The target is a bacterial response regulator, a type of protein that relays signals in two-component systems.

Target sequence: MKKILIVDDSVSIANAMRRALESLRYEVETLHESATFFDGRVTAFDPDLLILDINMPRFDGFYVLEMAKKINTCPRAKFLMCSTKIFEQDLNRARSLGADDFLIKPFNAAELTAKISALIGPP

The binder is a 117-residue nanobody, starting from: EVQLVESGGGLVQTGGSLRLSCTASGSLSRFDLLGWYRQVPGTQYELVAGIVSDGSTLYEDSVKGRFTISRDNAKNTLYLQMNSLKPEDTGMYYCAGLDKRLRRYSWGQGTQVTVSS

The predicted pose of the binder on its target:
């Protein structure tokens, strides 16, 4: 079963994504506080995909991506960056840090599912 | 398994300083990330400051400019210099690191920091 971690400070958005992906038989966990990303639970979960929101307090999504890559916290994971607004400079920065793809809010379940399937395949 | 032991916590007034120490039973090079965590309500720990194996450092926004993380590899010791302390900094502080071989965290037992107004 493929494992997906959703890191987003919006509980409602994270829960909507979790419901859609669990209905497709992915194993899903959510994390709403970026400062707890590095406390060992993400390493223990060992996700196949991180859906990582960019605009978060404490540690933003770029910082989480950069550090997760440096310490190899999610060695098998693909990184799908997620944001309501993104400039070309932000896209280039995320790619240089190792992001695999982007998803711009708002999106529907079909758009989310298509991105997930392209990155990690079926559950 | 590398053991981590913290010291240096205590009671200090607002605006004061403390220096936390964390001594490892083996080389600090064993860790991909070695840092200081503060316990929050529930079962979660927030990273306050850390050092990555390449020497780069990371700081949570509320402590930037006030806290400095450093290490002495010869003494297998990690430090946190805490300046301009505020009551919000009160908490149990843990030294912890991601063991690069075991791929799991080693945790100390914690040291209490209390900042009085």
């Amino acid at each position: 079963m493929k494992k997906i971690l959703i890191v987003d400070d919006s509980v409602s958005i994270a829960n909507a994504m979790r419901r859609a992906l669990e209905s497709l038989r992915y194993e899903v966990e959510t994390l709403h506080e970026s400062a707890t990303f590095f406390d060992g639970r993400v390493t223990a979960f060992d996700p196949d995909l991180l859906i990582l929101d960019i605009n978060m307090p404490r540690f933003d999504g770029f910082y989480v991506l950069e550090m997760a890559k440096k310490i190899n916290t999610c060695p098998r994971a693909k990184f799908l960056m997620c944001s309501t607004k993104i400039f070309e400079q932000d896209l280039n920065r995320a790619r240089s840090l190792g992001a695999d793809d982007f998803l711009i809010k708002p999106f529907n379940a079909a758009e989310l599912t298509a991105k997930i399937s392209a990155l990690i395949g079926p559950p | 398994e590398v053991q981590l032991v913290e010291s240096g916590g205590g009671l200090v007034q607002t605006g004061g300083s403390l220096r936390l120490s964390c001594t490892a039973s083996g080389s600090l090079s064993r860790f991909d990330l070695l840092g200081w965590y503060r316990q929050v309500p529930g079962t979660q720990y927030e990273l306050v400051a850390g050092i990555v194996s390449d020497g780069s450092t990371l700081y949570e926004d509320s402590v930037k400019g006030r806290f400095t993380i450093s290490r002495d590899n010869a003494k297998n010791t990690l430090y946190l210099q805490m300046n301009s302390l505020k009551p919000e900094d009160t908490g149990m502080y843990y030294c912890a690191g991601l063991d690069k071989r075991l791929r799991r965290y080693s945790w100390g037992q914690g040291t209490q920091v209390t900042v009085s107004s």

Numbering runs sequentially along each chain, not by an antibody scheme. All structures and binding outcomes here are computed, not measured.

The site spans two helix-and-loop stretches of the target, one around Phe38 and Asp39, the other including Tyr63, Met67, Lys70 and Ile71. In the starting model, the nanobody's framework lies against the first and makes salt bridges to nearby target Arg58. CDR2 covers the second, while CDR1 and CDR3 reach both.

## Variant 1: Y59W

Y59W is a large predicted loss for binding. Tyr59 in CDR2 only grazes target Phe59 and Tyr63, yet with tryptophan no reliable complex emerges. Such light contacts don't explain the result.

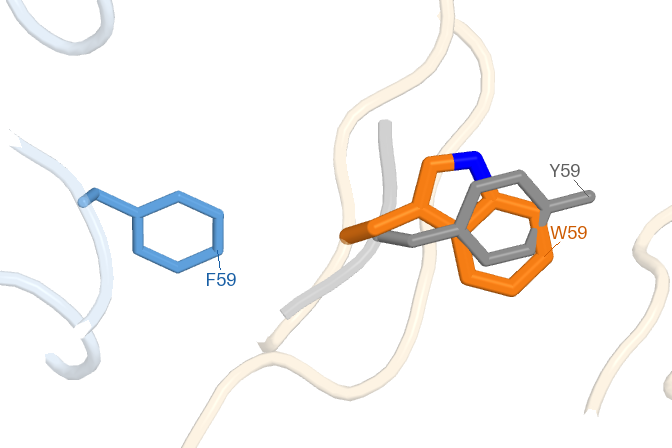
Y59W laid onto the earlier design's pose near target Phe59, with the old side chain gray, the new one orange and the target blue. Each close-up shows one of several predicted models, with close polar atoms joined by dashes; the text goes by what most predictions agree on, which may be fewer bonds.

## Variant 2: Y105W

After Y105W, the binder is expected to bind far more loosely. Tyr105 in CDR3 hydrogen-bonds to the backbone of target Phe38 and rests against Phe38, Asp39 and Gly40. The variant has no convincing placement, perhaps because the indole is too big for this loop.

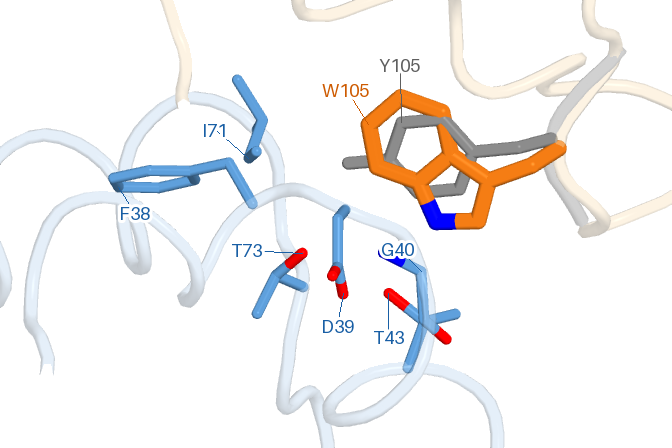
Y105W overlaid on the earlier pose, with target Phe38, Asp39 and Gly40.

## Variant 3: V52G/Y105N

With V52G/Y105N, the modelled complex seems much more loosely bound. Val52 in CDR2 originally touches target Ile71, and binder Tyr105 covers the target's Phe38 loop. With both trimmed, the nanobody finds no dependable position, though neither swap can be blamed individually.

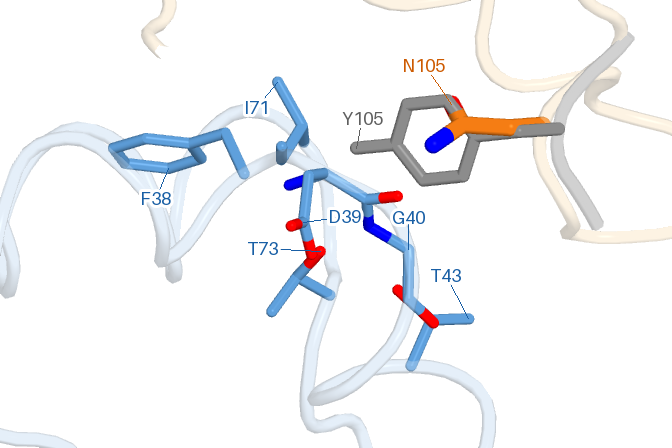
Y105N overlaid on the earlier pose, with target Phe38, Asp39 and Gly40.

## Variant 4: Y59P/R103K

Taken together, Y59P/R103K appears to strongly disfavor predicted binding. Arg103 in CDR3 hydrogen-bonds to the backbone of target Ile71 and Asn72, while binder Tyr59 is peripheral. No trustworthy pose remains. Proline could distort its strand, or lysine could fail to replace arginine's forked donor group.

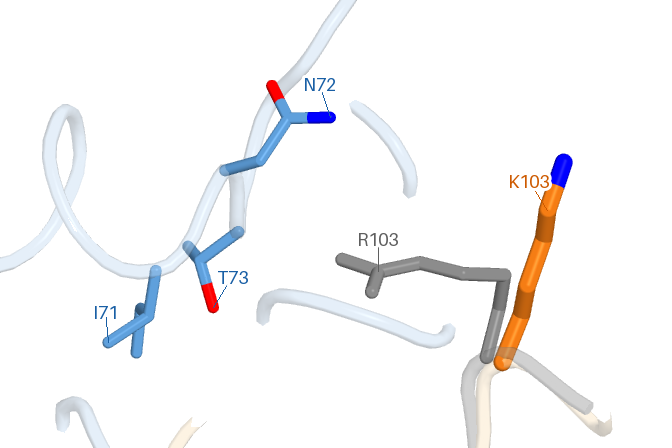
R103K overlaid on the earlier pose, with target Ile71, Asn72 and Thr73.

## Variant 5: L58M

L58M is a predicted gain for binding. Leu58 in CDR2 sits against target Tyr63 and Met67. Methionine keeps both and adds target Phe38, while binder Val52 picks up target Lys70. A longer, flexible side chain plausibly reaches further across this hydrophobic patch. This becomes the running best.

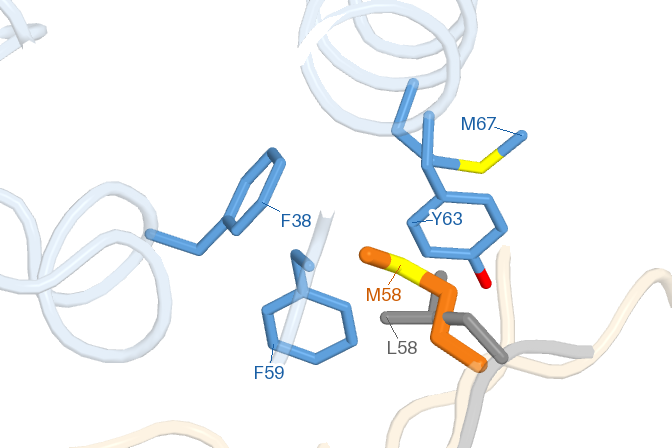
L58M among target Phe38, Phe59, Tyr63 and Met67.

## Variant 6: S53D

After S53D, the binder is predicted to bind about as before. Neither side chain at this CDR2 position holds a lasting target contact, which may explain the indifference, although binder Val52 loses target Lys70. The swap is not kept.

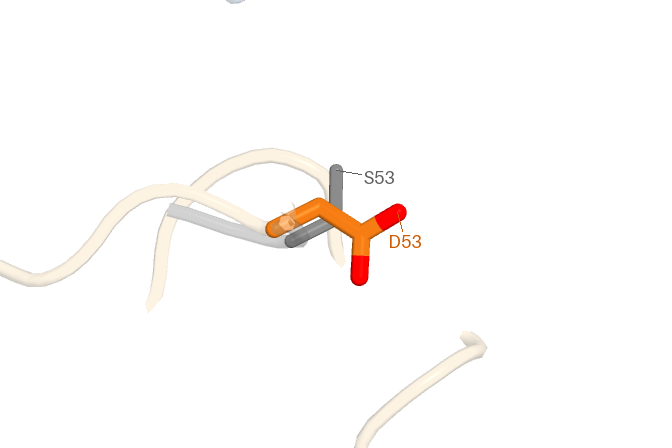
S53D, with no target residue close enough to draw.

## Variant 7: Y105R

With Y105R, the computed complex seems far more loosely bound. Binder Tyr105 bonds to target Phe38's backbone and lies on Asp39 and Gly40, whereas arginine yields no credible pose. A positive charge near target Asp39 apparently cannot substitute for the ring.

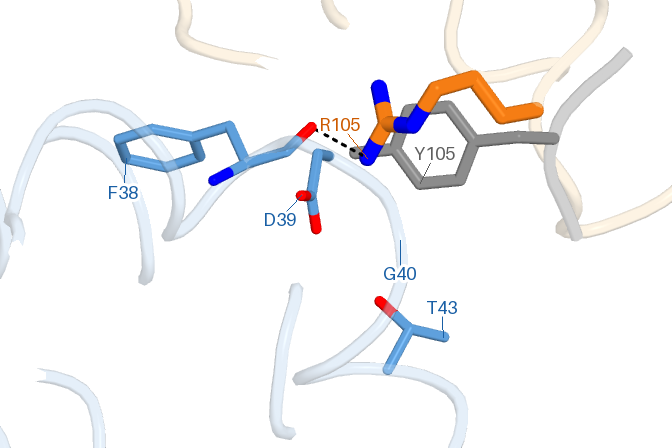
Y105R beside target Phe38, Asp39, Gly40 and Thr43.

## Variant 8: Y105T

Taken on its own, Y105T is predicted to disfavor binding heavily. Threonine hydrogen-bonds to target Asp39's backbone but gives up tyrosine's contacts. Binder Tyr45 also loses its backbone hydrogen bond to target Asp39, and binder Leu47 and Met58 lose target Phe38. The ring may help seat its neighbors.

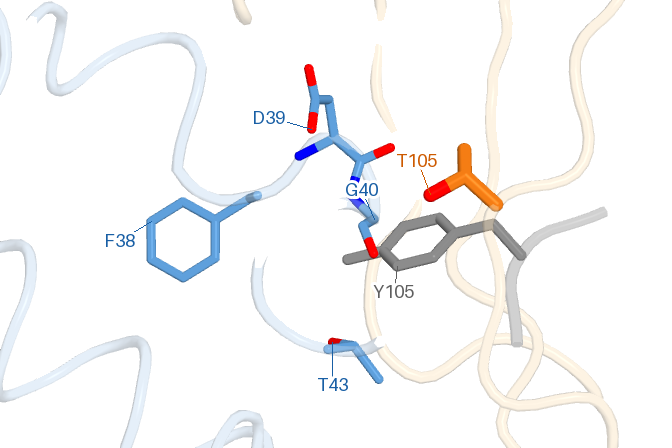
Y105T beside target Phe38, Asp39, Gly40 and Thr43.

## Variant 9: D32K

D32K is a computed gain for binding. Asp32 in CDR1 only brushes target Ile71 in the running best, whereas lysine lies against it. Lysine's methylene groups may suit that nonpolar neighbor, though the charge reversal could also matter. The swap is carried forward.

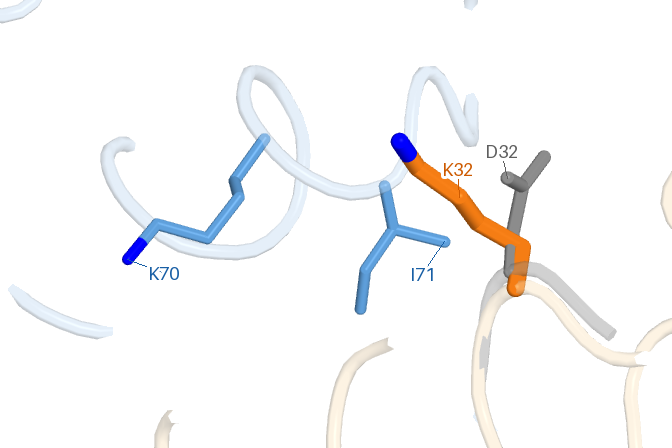
D32K near target Lys70 and Ile71.

## Variant 10: S56N/L98F

After S56N/L98F, the binder is expected to bind much as before. In CDR2, Asn56 loses serine's hydrogen bond to target Lys70. In CDR3, Phe98 presses on target Thr43 and Ile71, where leucine only skimmed Ile71. Gains and losses may cancel, and neither swap is kept.

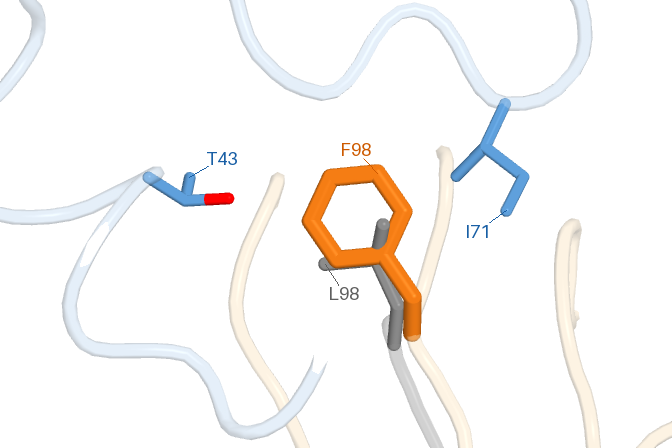
L98F near target Thr43 and Ile71.

## Variant 11: S56T

With S56T, the modelled complex seems more tightly bound. Binder Ser56 hydrogen-bonds to target Lys70, and threonine nestles against that residue instead. Its extra methyl may suit lysine's hydrocarbon stem. Thr56 joins Lys32 and Met58 in the running best.

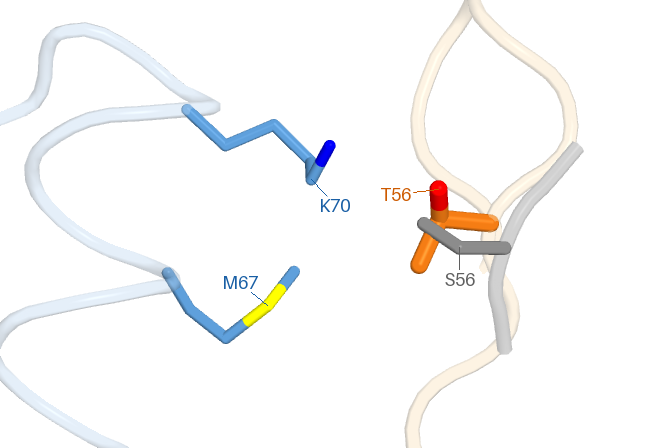
S56T beside target Met67 and Lys70.

## Variant 12: K32D/M58L

As a pair, K32D/M58L appears to strongly disfavor computed binding. Binder residue 32 still touches target Ile71, but Leu58 lacks methionine's current contacts with target Phe38 and Ile71, and binder Thr56 loses target Lys70. Contacts gained elsewhere evidently don't compensate for undoing two earlier gains.

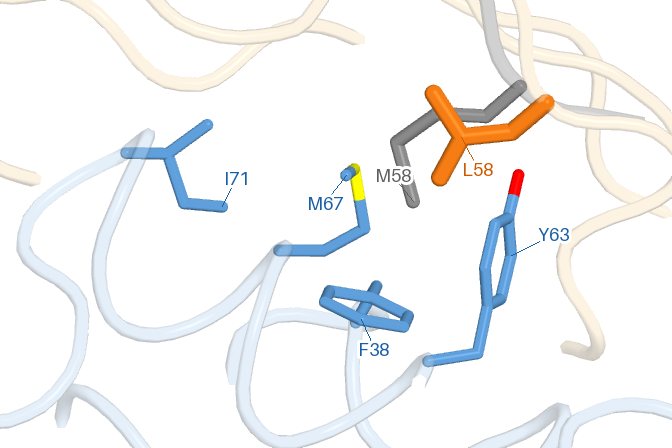
M58L among target Phe38, Tyr63, Met67 and Ile71.

## Variant 13: Y105F

Y105F is predicted to be roughly binding-neutral. Phenylalanine loses the hydrogen bond to target Phe38 but still lies on Asp39 and Gly40. Given the other substitutions here, the six-membered ring seems to matter more than the hydroxyl. The running best retains tyrosine.

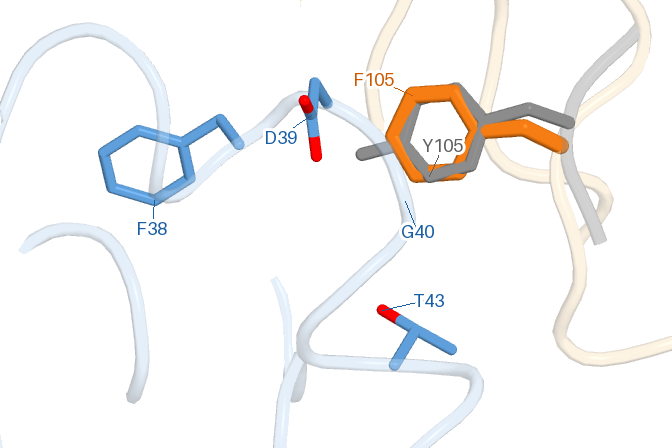
Y105F beside target Phe38, Asp39, Gly40 and Thr43.

## Variant 14: L98W

After L98W, the binder is expected to bind more loosely. Binder Leu98 grazes target Ile71, while tryptophan leans on target Thr43 and Thr73. Binder Thr57 also gains a backbone hydrogen bond to target Tyr63. These added contacts don't explain the loss, though the bulk may be awkward to accommodate.

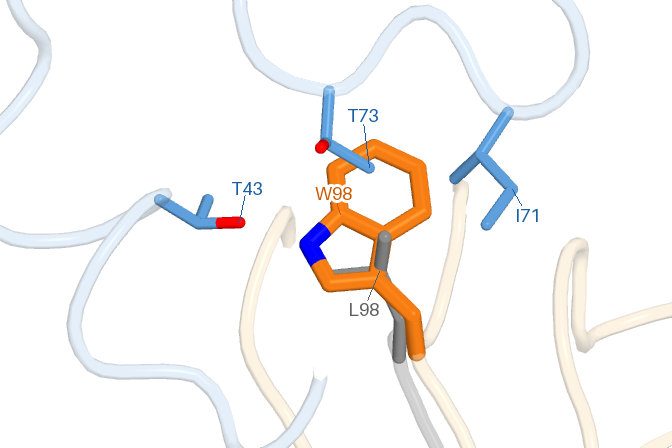
L98W near target Thr43, Ile71 and Thr73.

## Variant 15: D54Y/L98I

With D54Y/L98I, the predicted complex seems much more loosely bound. Asp54 in CDR2 forms a salt bridge with target Lys70. Tyrosine makes no lasting contact, and binder Val52 and Thr56 lose Lys70 too. Binder residue 98 still only skims target Ile71, so the lost bridge is the likelier cause, though it isn't isolated.

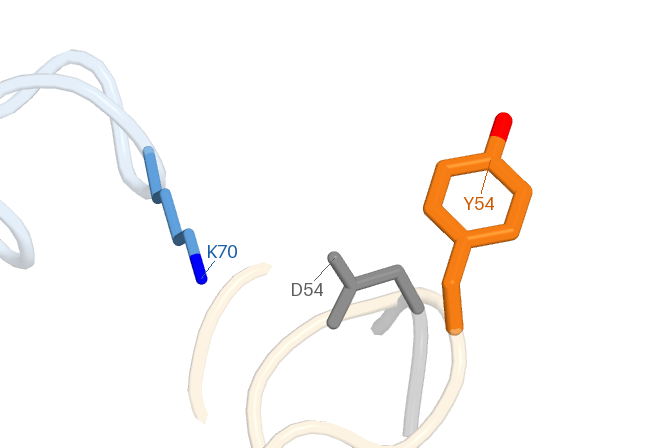
D54Y near target Lys70.

## Variant 16: L33I

Taken on its own, L33I appears to sharply disfavor modelled binding. Both isomers at this CDR1 position touch target Ile71. Although binder Lys32 gains a hydrogen bond to target Lys70's backbone, binder Tyr45 loses its bond to target Asp39, and binder Val52 loses target Lys70. Branching nearer the backbone may shift how the nanobody sits.

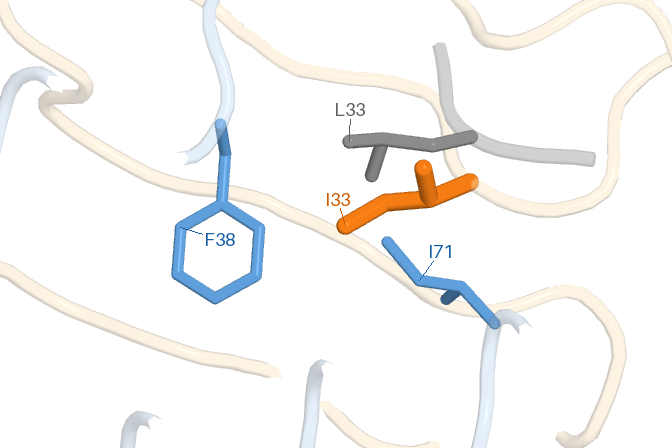
L33I near target Phe38 and Ile71.

## Variant 17: V52M

V52M is a large computed loss for binding. Binder Val52 tucks against target Lys70 and Ile71, and methionine leaves the complex without a reliable arrangement. There may be room here only for a compact side chain.

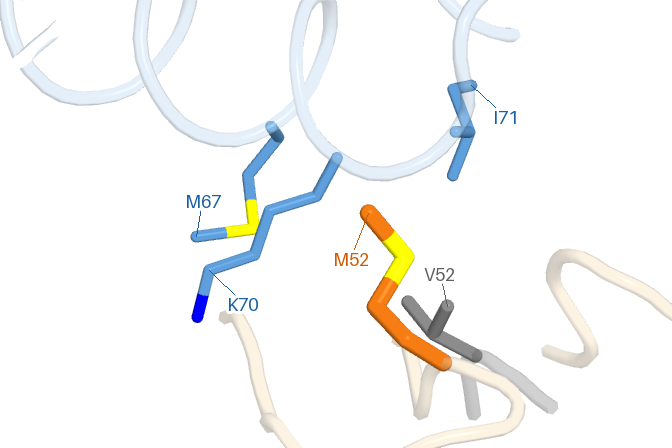
V52M near target Met67, Lys70 and Ile71.

## Variant 18: T57I/D99L

After T57I/D99L, the binder is predicted to bind tighter. Residue 57 in CDR2 still only grazes target Tyr63, and residue 99 in CDR3 has no persistent contact either way. Elsewhere, binder Asp54 gains packing against target Lys70, and binder Arg103 hydrogen-bonds to target Asn72's backbone and touches Pro75. The benefit may come indirectly through loop shape, and neither swap can take sole credit. Both are kept.

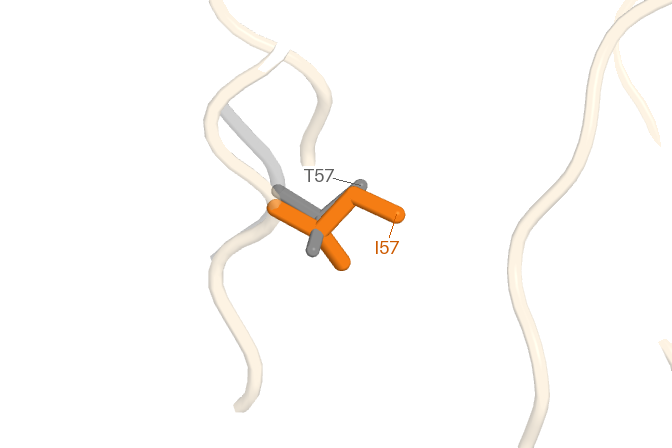
T57I, with no target residue close enough to draw.

## The resulting design

The overall best is variant 18, carrying D32K/S56T/T57I/L58M/D99L. It is predicted to bind far better than the starting design, with a confidently modelled interface.

Final sequence: EVQLVESGGGLVQTGGSLRLSCTASGSLSRFKLLGWYRQVPGTQYELVAGIVSDGTIMYEDSVKGRFTISRDNAKNTLYLQMNSLKPEDTGMYYCAGLLKRLRRYSWGQGTQVTVSS

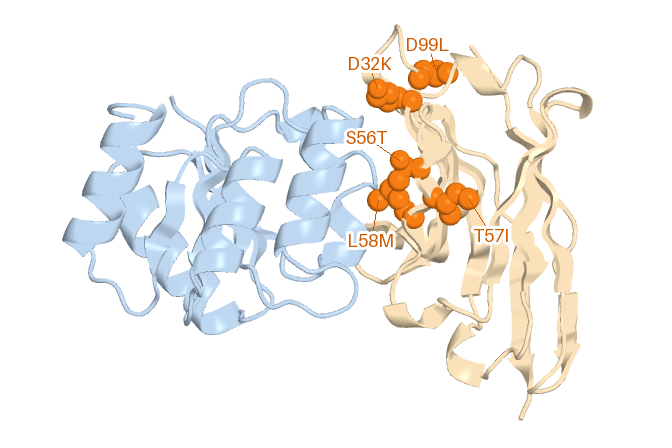
The whole final complex, with the target pale blue, the binder pale orange and side chains that differ from the start as orange spheres.

## What this target wants

The predictions favor a binder that covers both the target's Phe38 loop and its Lys70/Ile71 region. At the loop, they favor tyrosine or phenylalanine at binder position 105, with Met58 reaching across target Phe38, Tyr63 and Met67. Framework residues Tyr37, Gln44 through Leu47, Glu60 and Trp107 also carry the interface, but are untested.

Around target Lys70 and Ile71, the favored binder residues are a compact Val52, an acidic Asp54 for the salt bridge, and Thr56, Leu33 and Lys32 for nonpolar packing. Binder Ile57 and Leu99 are supported only as a pair.

On the binder, the predictions argue against tryptophan at 59, 98 or 105, arginine or threonine at 105, methionine at 52 and isoleucine at 33. Side-chain shape seems to count for more here than extra bulk.